Side-chain replacements in a nanobody against a bacterial nucleotidyltransferase domain protein

The target was a bacterial protein containing a nucleotidyltransferase domain, with this sequence: MTTTAQQLEATLRALQPLLARQFHVRRLGYFGSFATGQARPDSDVDVLVELAQPLGWEFFELEEMLENALQRRVDLVSIDALKAQLRTKILAETRYVE

The site comprised two helical stretches of the target, Q7 to L18 and E64 to A69, together with its loop residues M1, Q71 and R72.

The binder was a 121-residue nanobody that began as: QVQLVESGGGMVQPGGSLRLSCAASGFTDEIVGSHWVRRAPGKGPEWVSTIFEDYDVSSYADSVEGRFTISRDNAKNTLYLQMNSLKPEDTALYYCAKTTRDSDKRFEDYWGQGTQVTVSS

Modelled complex:
Amino acid sequence: MTTTAQQLEATLRALQPLLARQFHVRRLGYFGSFATGQARPDSDVDVLVELAQPLGWEFFELEEMLENALQRRVDLVSIDALKAQLRTKILAETRYVE
Amino acid sequence: QVQLVESGGGMVQPGGSLRLSCAASGFTDEIVGSHWVRRAPGKGPEWVSTIFEDYDVSSYADSVEGRFTISRDNAKNTLYLQMNSLKPEDTALYYCAKTTRDSDKRFEDYWGQGTQVTVSS
């Protein structure tokens, strides 16, 4: 059901203590169409995380948790996994929730 | 089959309070989130609040945070919205909605008919 950047931000902010405790998330943000104001009703949500330590298989559990909370498909990206060519663009458009 | 029925709307003066209820029945898929959405005259829908079933976490639009509280009573299968410190700009038709996830992890939204809240002197 997440339809606006405002709802997305409010939801991510509300989840942040749980994500820090359970998945070692140090920073949390979103990029792509929701960050640029171009989101459509069927757009996936692009979420960027900074992790205090690698998650292994828990990375997929984190993605599924975010999908359930945002009630949309989520493309979860760790900042450490960004390709060099995309890193500058993605970091420039990312909106962090703090 | 699935039904969401809102109640508790009405007329109230600025500064007043109302409690909205939403009775749910007929759901067979897992409910992952329950929502209040409002539509003011001449405006599009505005998200108000969500409570997440698995995480005991609630989120609110900036315009209502600190004044509204979403909650649920699972024994009664009922969702609530406690609205305090009401303002004329809260005047709207308030909809209950629930989002399900099926076994293929597809999400579907279900909506009630709405209950009117009017805040006026």
């Amino acid at each position: 059901m997440t339809t606006t950047a405002q709802q997305l931000e409010a939801t991510l902010r509300a989840l942040q203590p749980l994500l820090a405790r359970q998945f070692h998330v140090r920073r949390l943000g979103y990029f792509g169409s929701f960050a640029t104001g171009q989101a459509r009703p069927d757009s996936d949500v692009d979420v960027l995380v900074e992790l205090a330590q690698p998650l292994g298989w828990e990375f997929f559990e984190l993605e599924e948790m975010l999908e359930n909370a945002l009630q949309r498909r989520v493309d979860l990206v760790s900042i450490d996994a960004l390709k060099a060519q995309l890193r500058t663009k993605i970091l420039a458009e990312t909106r962090y929730v703090e | 089959q699935v039904q969401l029925v809102e109640s508790g709307g009405g007329m109230v003066q600025p500064g007043g309070s109302l409690r909205l209820s939403c009775a749910a029945s007929g759901f067979t898929d897992e409910i992952v989130g329950s929502h209040w959405v409002r539509r003011a005259p001449g405006k599009g829908p505005e998200w108000v609040s969500t409570i997440f079933e698995d995480y005991d976490v609630s989120s609110y639009a900036d315009s209502v945070e600190g004044r509204f509280t979403i909650s649920r009573d699972n024994a009664k299968n009922t969702l609530y919205l406690q609205m305090n410190s009401l303002k004329p700009e809260d005047t709207a038709l308030y909809y209950c909605a629930k989002t399900t996830r099926d076994s293929d992890k597809r999400f579907e939204d279900y909506w009630g008919q709405g209950t009117q809240v009017t805040v006026s002197s």

Residues are numbered sequentially along each chain, not by an antibody scheme. All structures and binding changes were computed predictions, not measurements. Each variant was made from the best design so far, called the parent sequence.

In the starting model, the binder's CDR2 lay against both helices, while CDR1 and CDR3 reached target M1 and Q71, among other residues. Framework W47 touched target Q7 and A10.

After H35→V/T50→S/F107→Q, the predicted affinity was far lower. Binder F107 had rested against target E67, N68, Q71 and R72, and H35 had hydrogen-bonded to target Q71, whereas T50 only grazed the surface. The variant could not be placed reliably, so the loss of ring packing was only a possible cause.

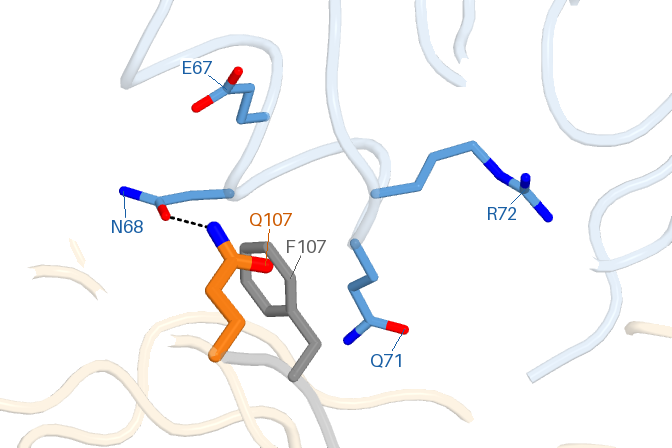
F107→Q near target E67, N68, Q71 and R72, with the old side chain gray, the new one orange and target residues blue. Throughout, dashed lines are the polar contacts of just the one model drawn; the text follows the consensus of the predictions, so the two can differ.

The binder with D29→S/G33→T/D54→F was a stronger predicted hit and became the parent sequence. In CDR1, T33 met target A69, plausibly filling space that glycine had left empty. F54 in CDR2 brushed target N68, and position 29 stayed out of contact. Binder D109 gained a hydrogen bond to the target's M1 backbone, although H35 and T99 lost theirs to target Q71. No single replacement could be credited.

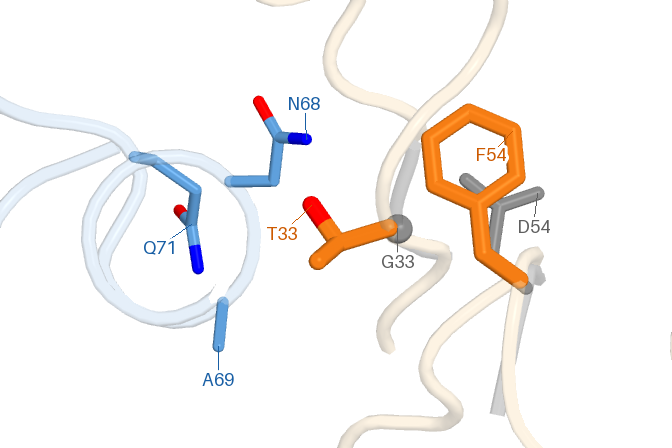
G33→T and D54→F beside target N68, A69 and Q71.

For the H35→N/F52→H variant, the interface was predicted to bind better, and both replacements were kept. The smaller residues retained the old partners: target M1 for N35, and target T11 and A69 for H52. The benefit may have been indirect, since new hydrogen bonds joined binder T33 to target Q71 and binder Y55 to target N68.

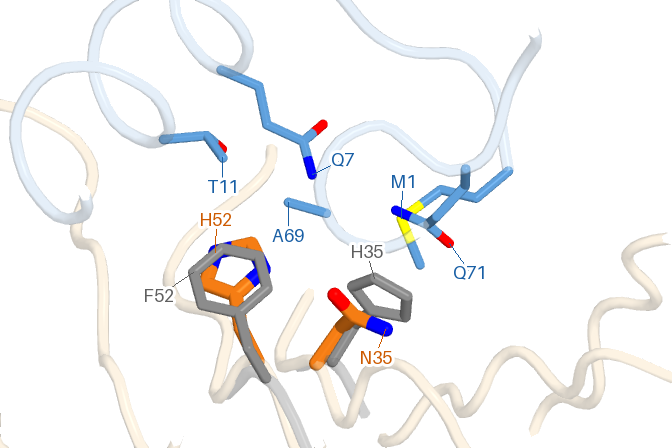
F52→H and H35→N among target M1, Q7, T11, A69 and Q71.

After Y55→W/F107→T, the modelled affinity fell sharply. Binder Y55 had lain against target L18 and M65 while bonding to N68. Tryptophan added bulk and lacked its hydroxyl, and threonine removed the ring at 107, but no dependable complex emerged to show which mattered.

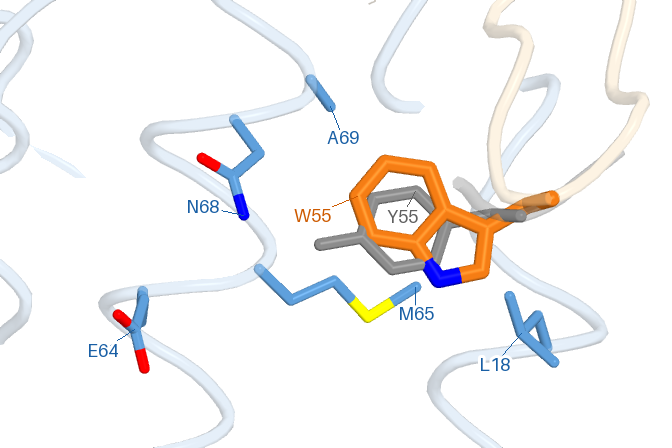
Y55→W with target L18, E64, M65, N68 and A69.

The binder with V32→H/T99→N/K105→V was a far weaker predicted hit than the parent sequence. H32 packed against target N68, but in CDR3, N99 lacked threonine's hydrogen bond to target Q71, and uncharged V105 gave up a salt bridge to target E64. These losses may have outweighed a new bridge from binder R101 to target E67.

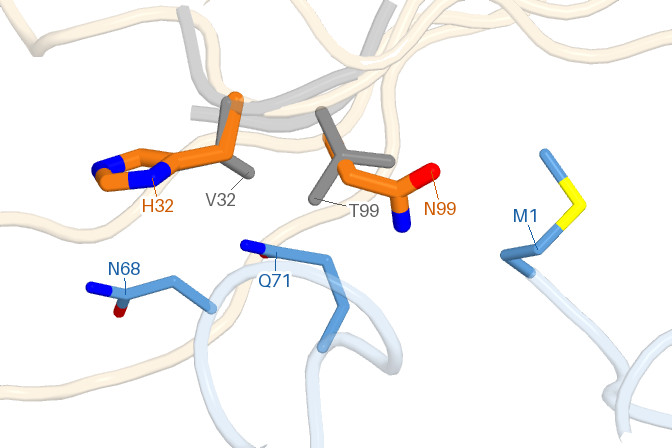
T99→N and V32→H near target M1, N68 and Q71.

For the H52→Y/S59→H variant, computed binding was much worse. Binder H52 had sat against target T11 and A69, and S59 against target A10. Larger side chains might have crowded the helices, although the variant had no trustworthy placement to confirm this.

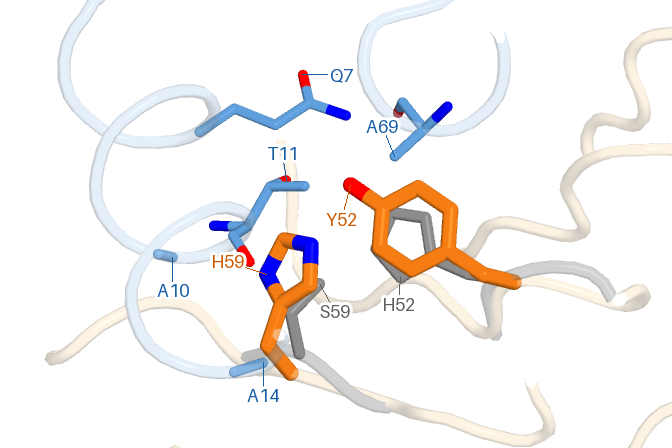
H52→Y and S59→H laid onto the earlier design's pose, with target Q7, A10, T11, A14 and A69.

After V32→Y/Y55→L, the expected affinity was much lower. Binder L55 still touched the nonpolar target residues L18 and M65 but could not hydrogen-bond to N68, against which binder Y32 now packed. Binder H52 also lost target T11, and R101 lost a salt bridge to target E64 while gaining one to E67, suggesting a wider shift.

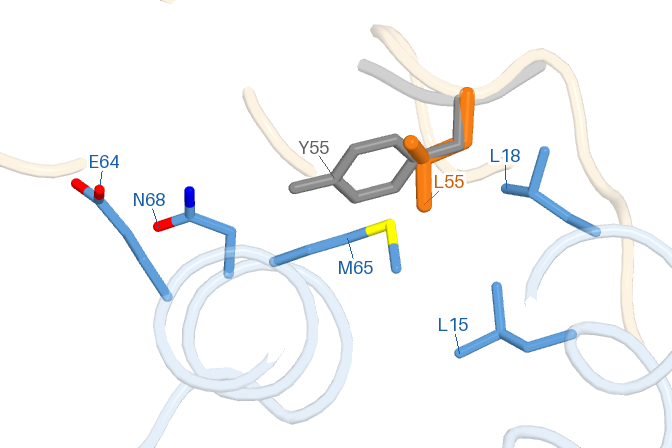
Y55→L beside target L15, L18, E64, M65 and N68.

The binder with V32→H/D109→W was predicted to be a much weaker hit. Position 32 remained marginal. In CDR3, D109 had packed against target M1 and bonded to its backbone, whereas tryptophan found no lasting contact. Binder N35 also lost M1, so a loosened hold on the target's amino terminus was a plausible cause.

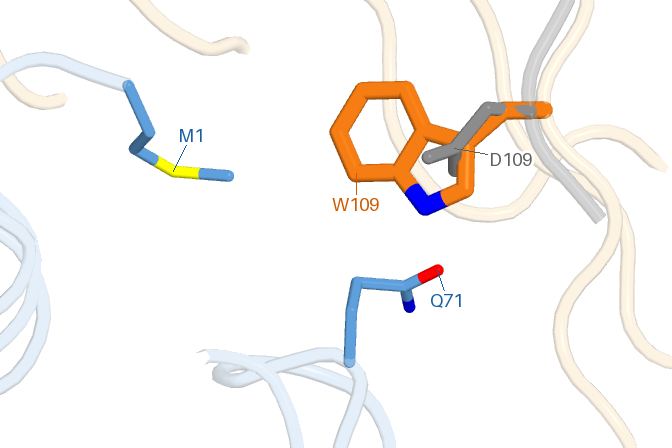
D109→W with target M1 and Q71.

For the V57→L/F107→L variant, the modelled interface bound far worse. V57 in CDR2 had fitted against target A14 and L15. Both replacements preserved hydrophobic character, hinting that shape mattered at one or both positions, but the complex was too uncertain for its contacts to be read.

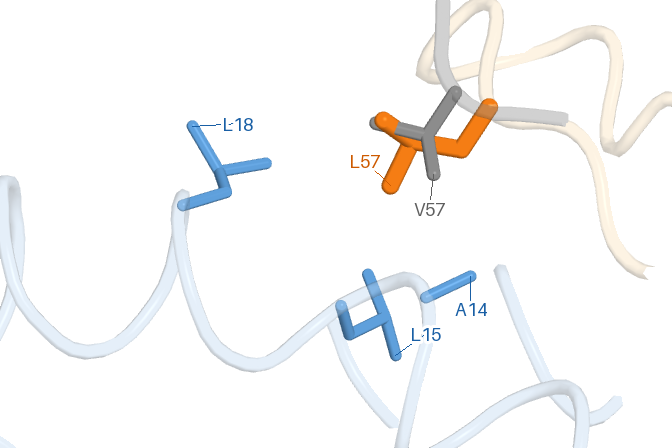
V57→L near target A14, L15 and L18.

After T50→D/S59→G, the predicted affinity dropped steeply. Binder D50 and N35 both gained hydrogen bonds to target Q7, but G59 lost target A10, and binder R101 and F107 stopped packing against target N68. Added hydrogen bonds need not repay lost packing or the cost of drawing a charge out of water.

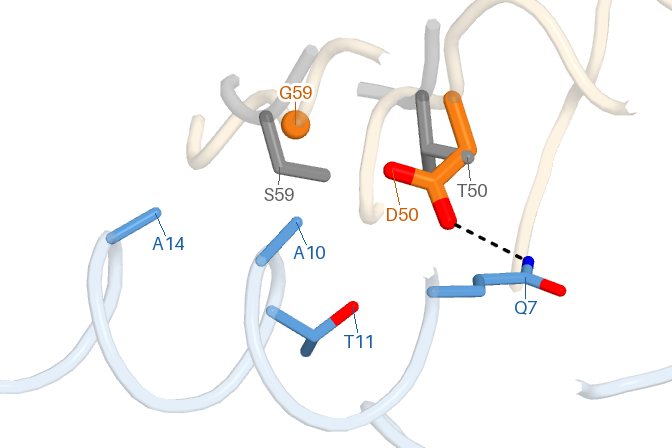
S59→G and T50→D alongside target Q7, A10, T11 and A14.

The binder with Y55→E/F107→N was a far weaker hit in the predictions. E55 kept the hydrogen bond to target N68 but put a charge beside nonpolar target L15, L18 and M65. N107 exchanged broad ring packing for a hydrogen bond to the target's Q71 backbone. Either change could have been costly.

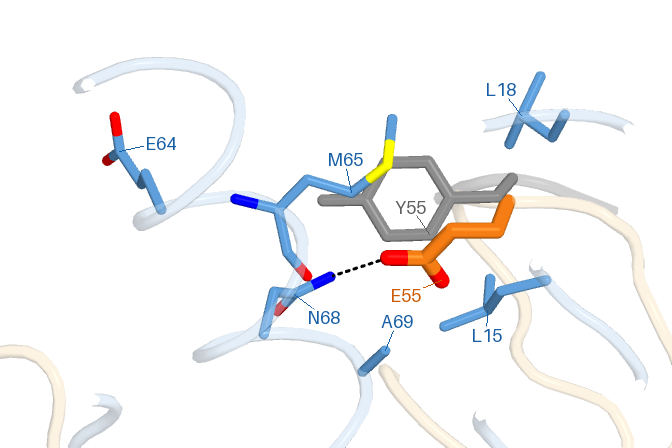
Y55→E among target L15, L18, E64, M65, N68 and A69.

For the F54→L/Y55→V variant, the interface was predicted to bind better, making this the parent sequence. Binder L54 still met target N68, and V55 kept target L18 and M65 while giving up the hydrogen bond to N68. Binder S59 lost target A10, so the contacts did not explain the gain. Compact valine may have suited the nonpolar patch, but leucine at 55 had been paired with a different replacement, preventing a direct comparison.

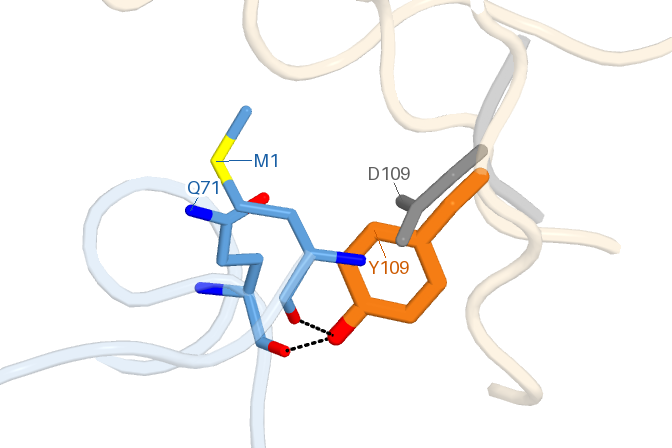
D109→Y is drawn with target M1 and Q71.

Just before that variant, H52→S/D109→Y had been tried on the preceding parent sequence, and its predicted affinity was far lower. Small S52 lost target T11 and only skimmed A69. Y109 still touched target M1, but its hydrogen bond went to the target's Q71 backbone instead. Both changes plausibly weakened existing anchors, and the work continued from the F54→L/Y55→V variant.

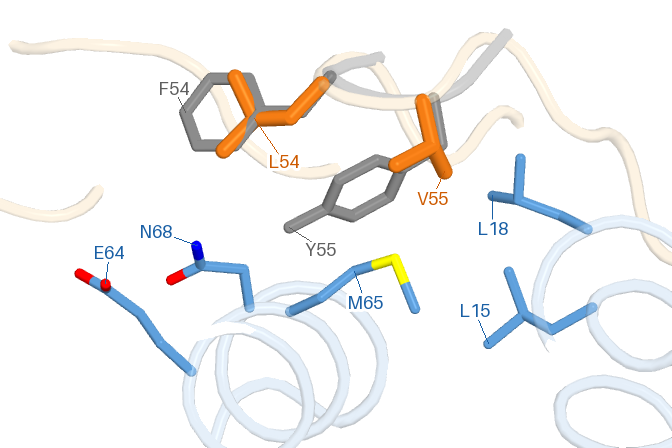
Y55→V and F54→L beside target L15, L18, E64, M65 and N68.

The binder with V32→Q/H52→W/A97→I was a much weaker computed hit than the parent sequence. Q32 gained a hydrogen bond to target N68, and I97 remained peripheral. Bulky W52 left target T11 and reached L15 and M65, perhaps displacing its neighbours, since binder V55 lost target M65 and binder L54 lost target N68.

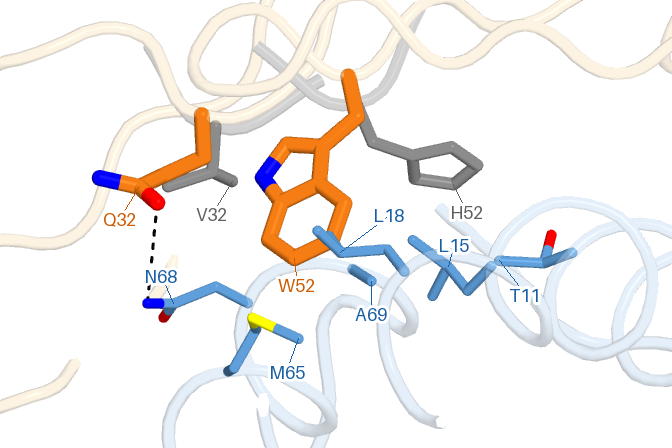
H52→W and V32→Q with target T11, L15, L18, M65, N68 and A69.

For the N35→T/F107→T variant, predicted binding was far worse. Binder T35 maintained contact with target M1, but T107 scarcely reached target Q71 and lost N68 and R72. Threonine seemed too short to cover the surface that phenylalanine had. Binder T33 also lost its hold on target Q71.

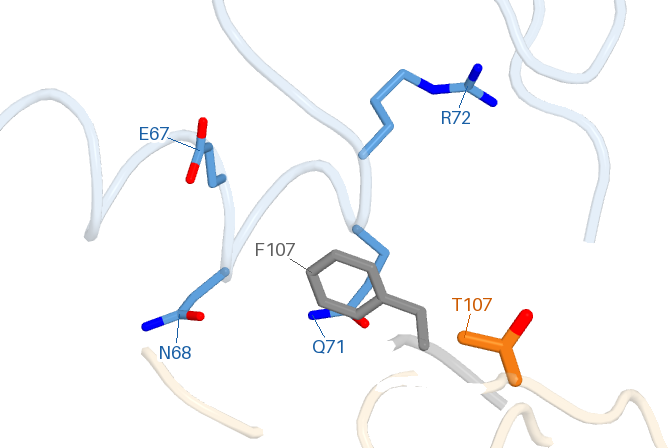
F107→T near target E67, N68, Q71 and R72.

After H52→M/A97→F/T99→L, the modelled affinity was much lower. Binder M52 added contact with target L15, and F97 packed against target M1. However, L99 could not hydrogen-bond to target Q71 as threonine had, and binder T33 lost its bond there too. Extra nonpolar contact apparently did not compensate.

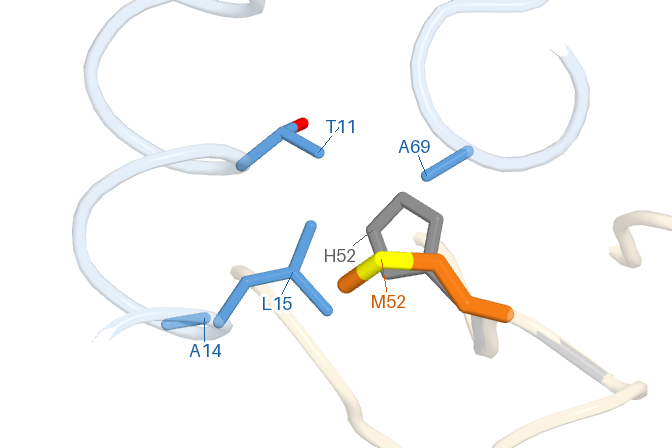
H52→M among target T11, A14, L15 and A69.

The best design overall carried D29→S/G33→T/H35→N/F52→H/D54→L/Y55→V. It had a confidently modelled interface and was predicted to bind far better than the starting nanobody. Its sequence was: QVQLVESGGGMVQPGGSLRLSCAASGFTSEIVTSNWVRRAPGKGPEWVSTIHELVDVSSYADSVEGRFTISRDNAKNTLYLQMNSLKPEDTALYYCAKTTRDSDKRFEDYWGQGTQVTVSS

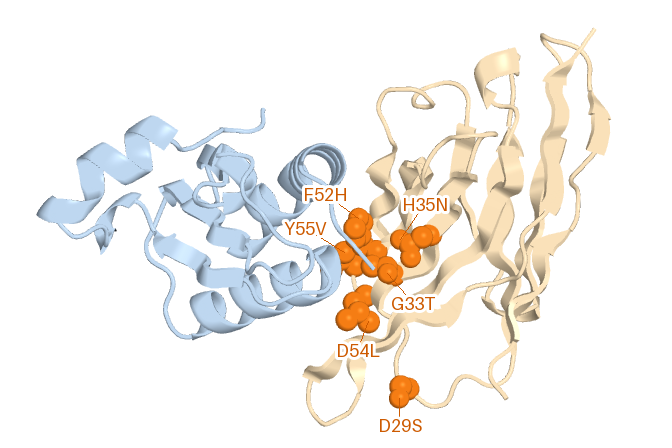
The whole final complex, with the target pale blue, the binder pale orange and side chains that differ from the start as orange spheres.

Along the target's helices, the predictions favored modestly sized binder residues in CDR2: histidine at 52 against T11 and A69, leucine at 54 against N68, valine at 55 against L18 and M65, and valine at 57 against A14 and L15. In the binder's CDR3, they favored phenylalanine at 107 across target N68, Q71 and R72, and arginine at 101 pairing with target E64 and N68. They also favored threonines at binder 33 and 99 bonding to target Q71, and aspartate at 109 holding the target's M1 backbone, with binder N35 and W111 packed around that residue.

The predictions argued against removing the binder's F107 ring, placing large aromatics at 109, enlarging position 32, or trading the hydrogen bonds to target Q71 for nonpolar bulk. Because replacements always came in groups, each of these preferences remained an inference.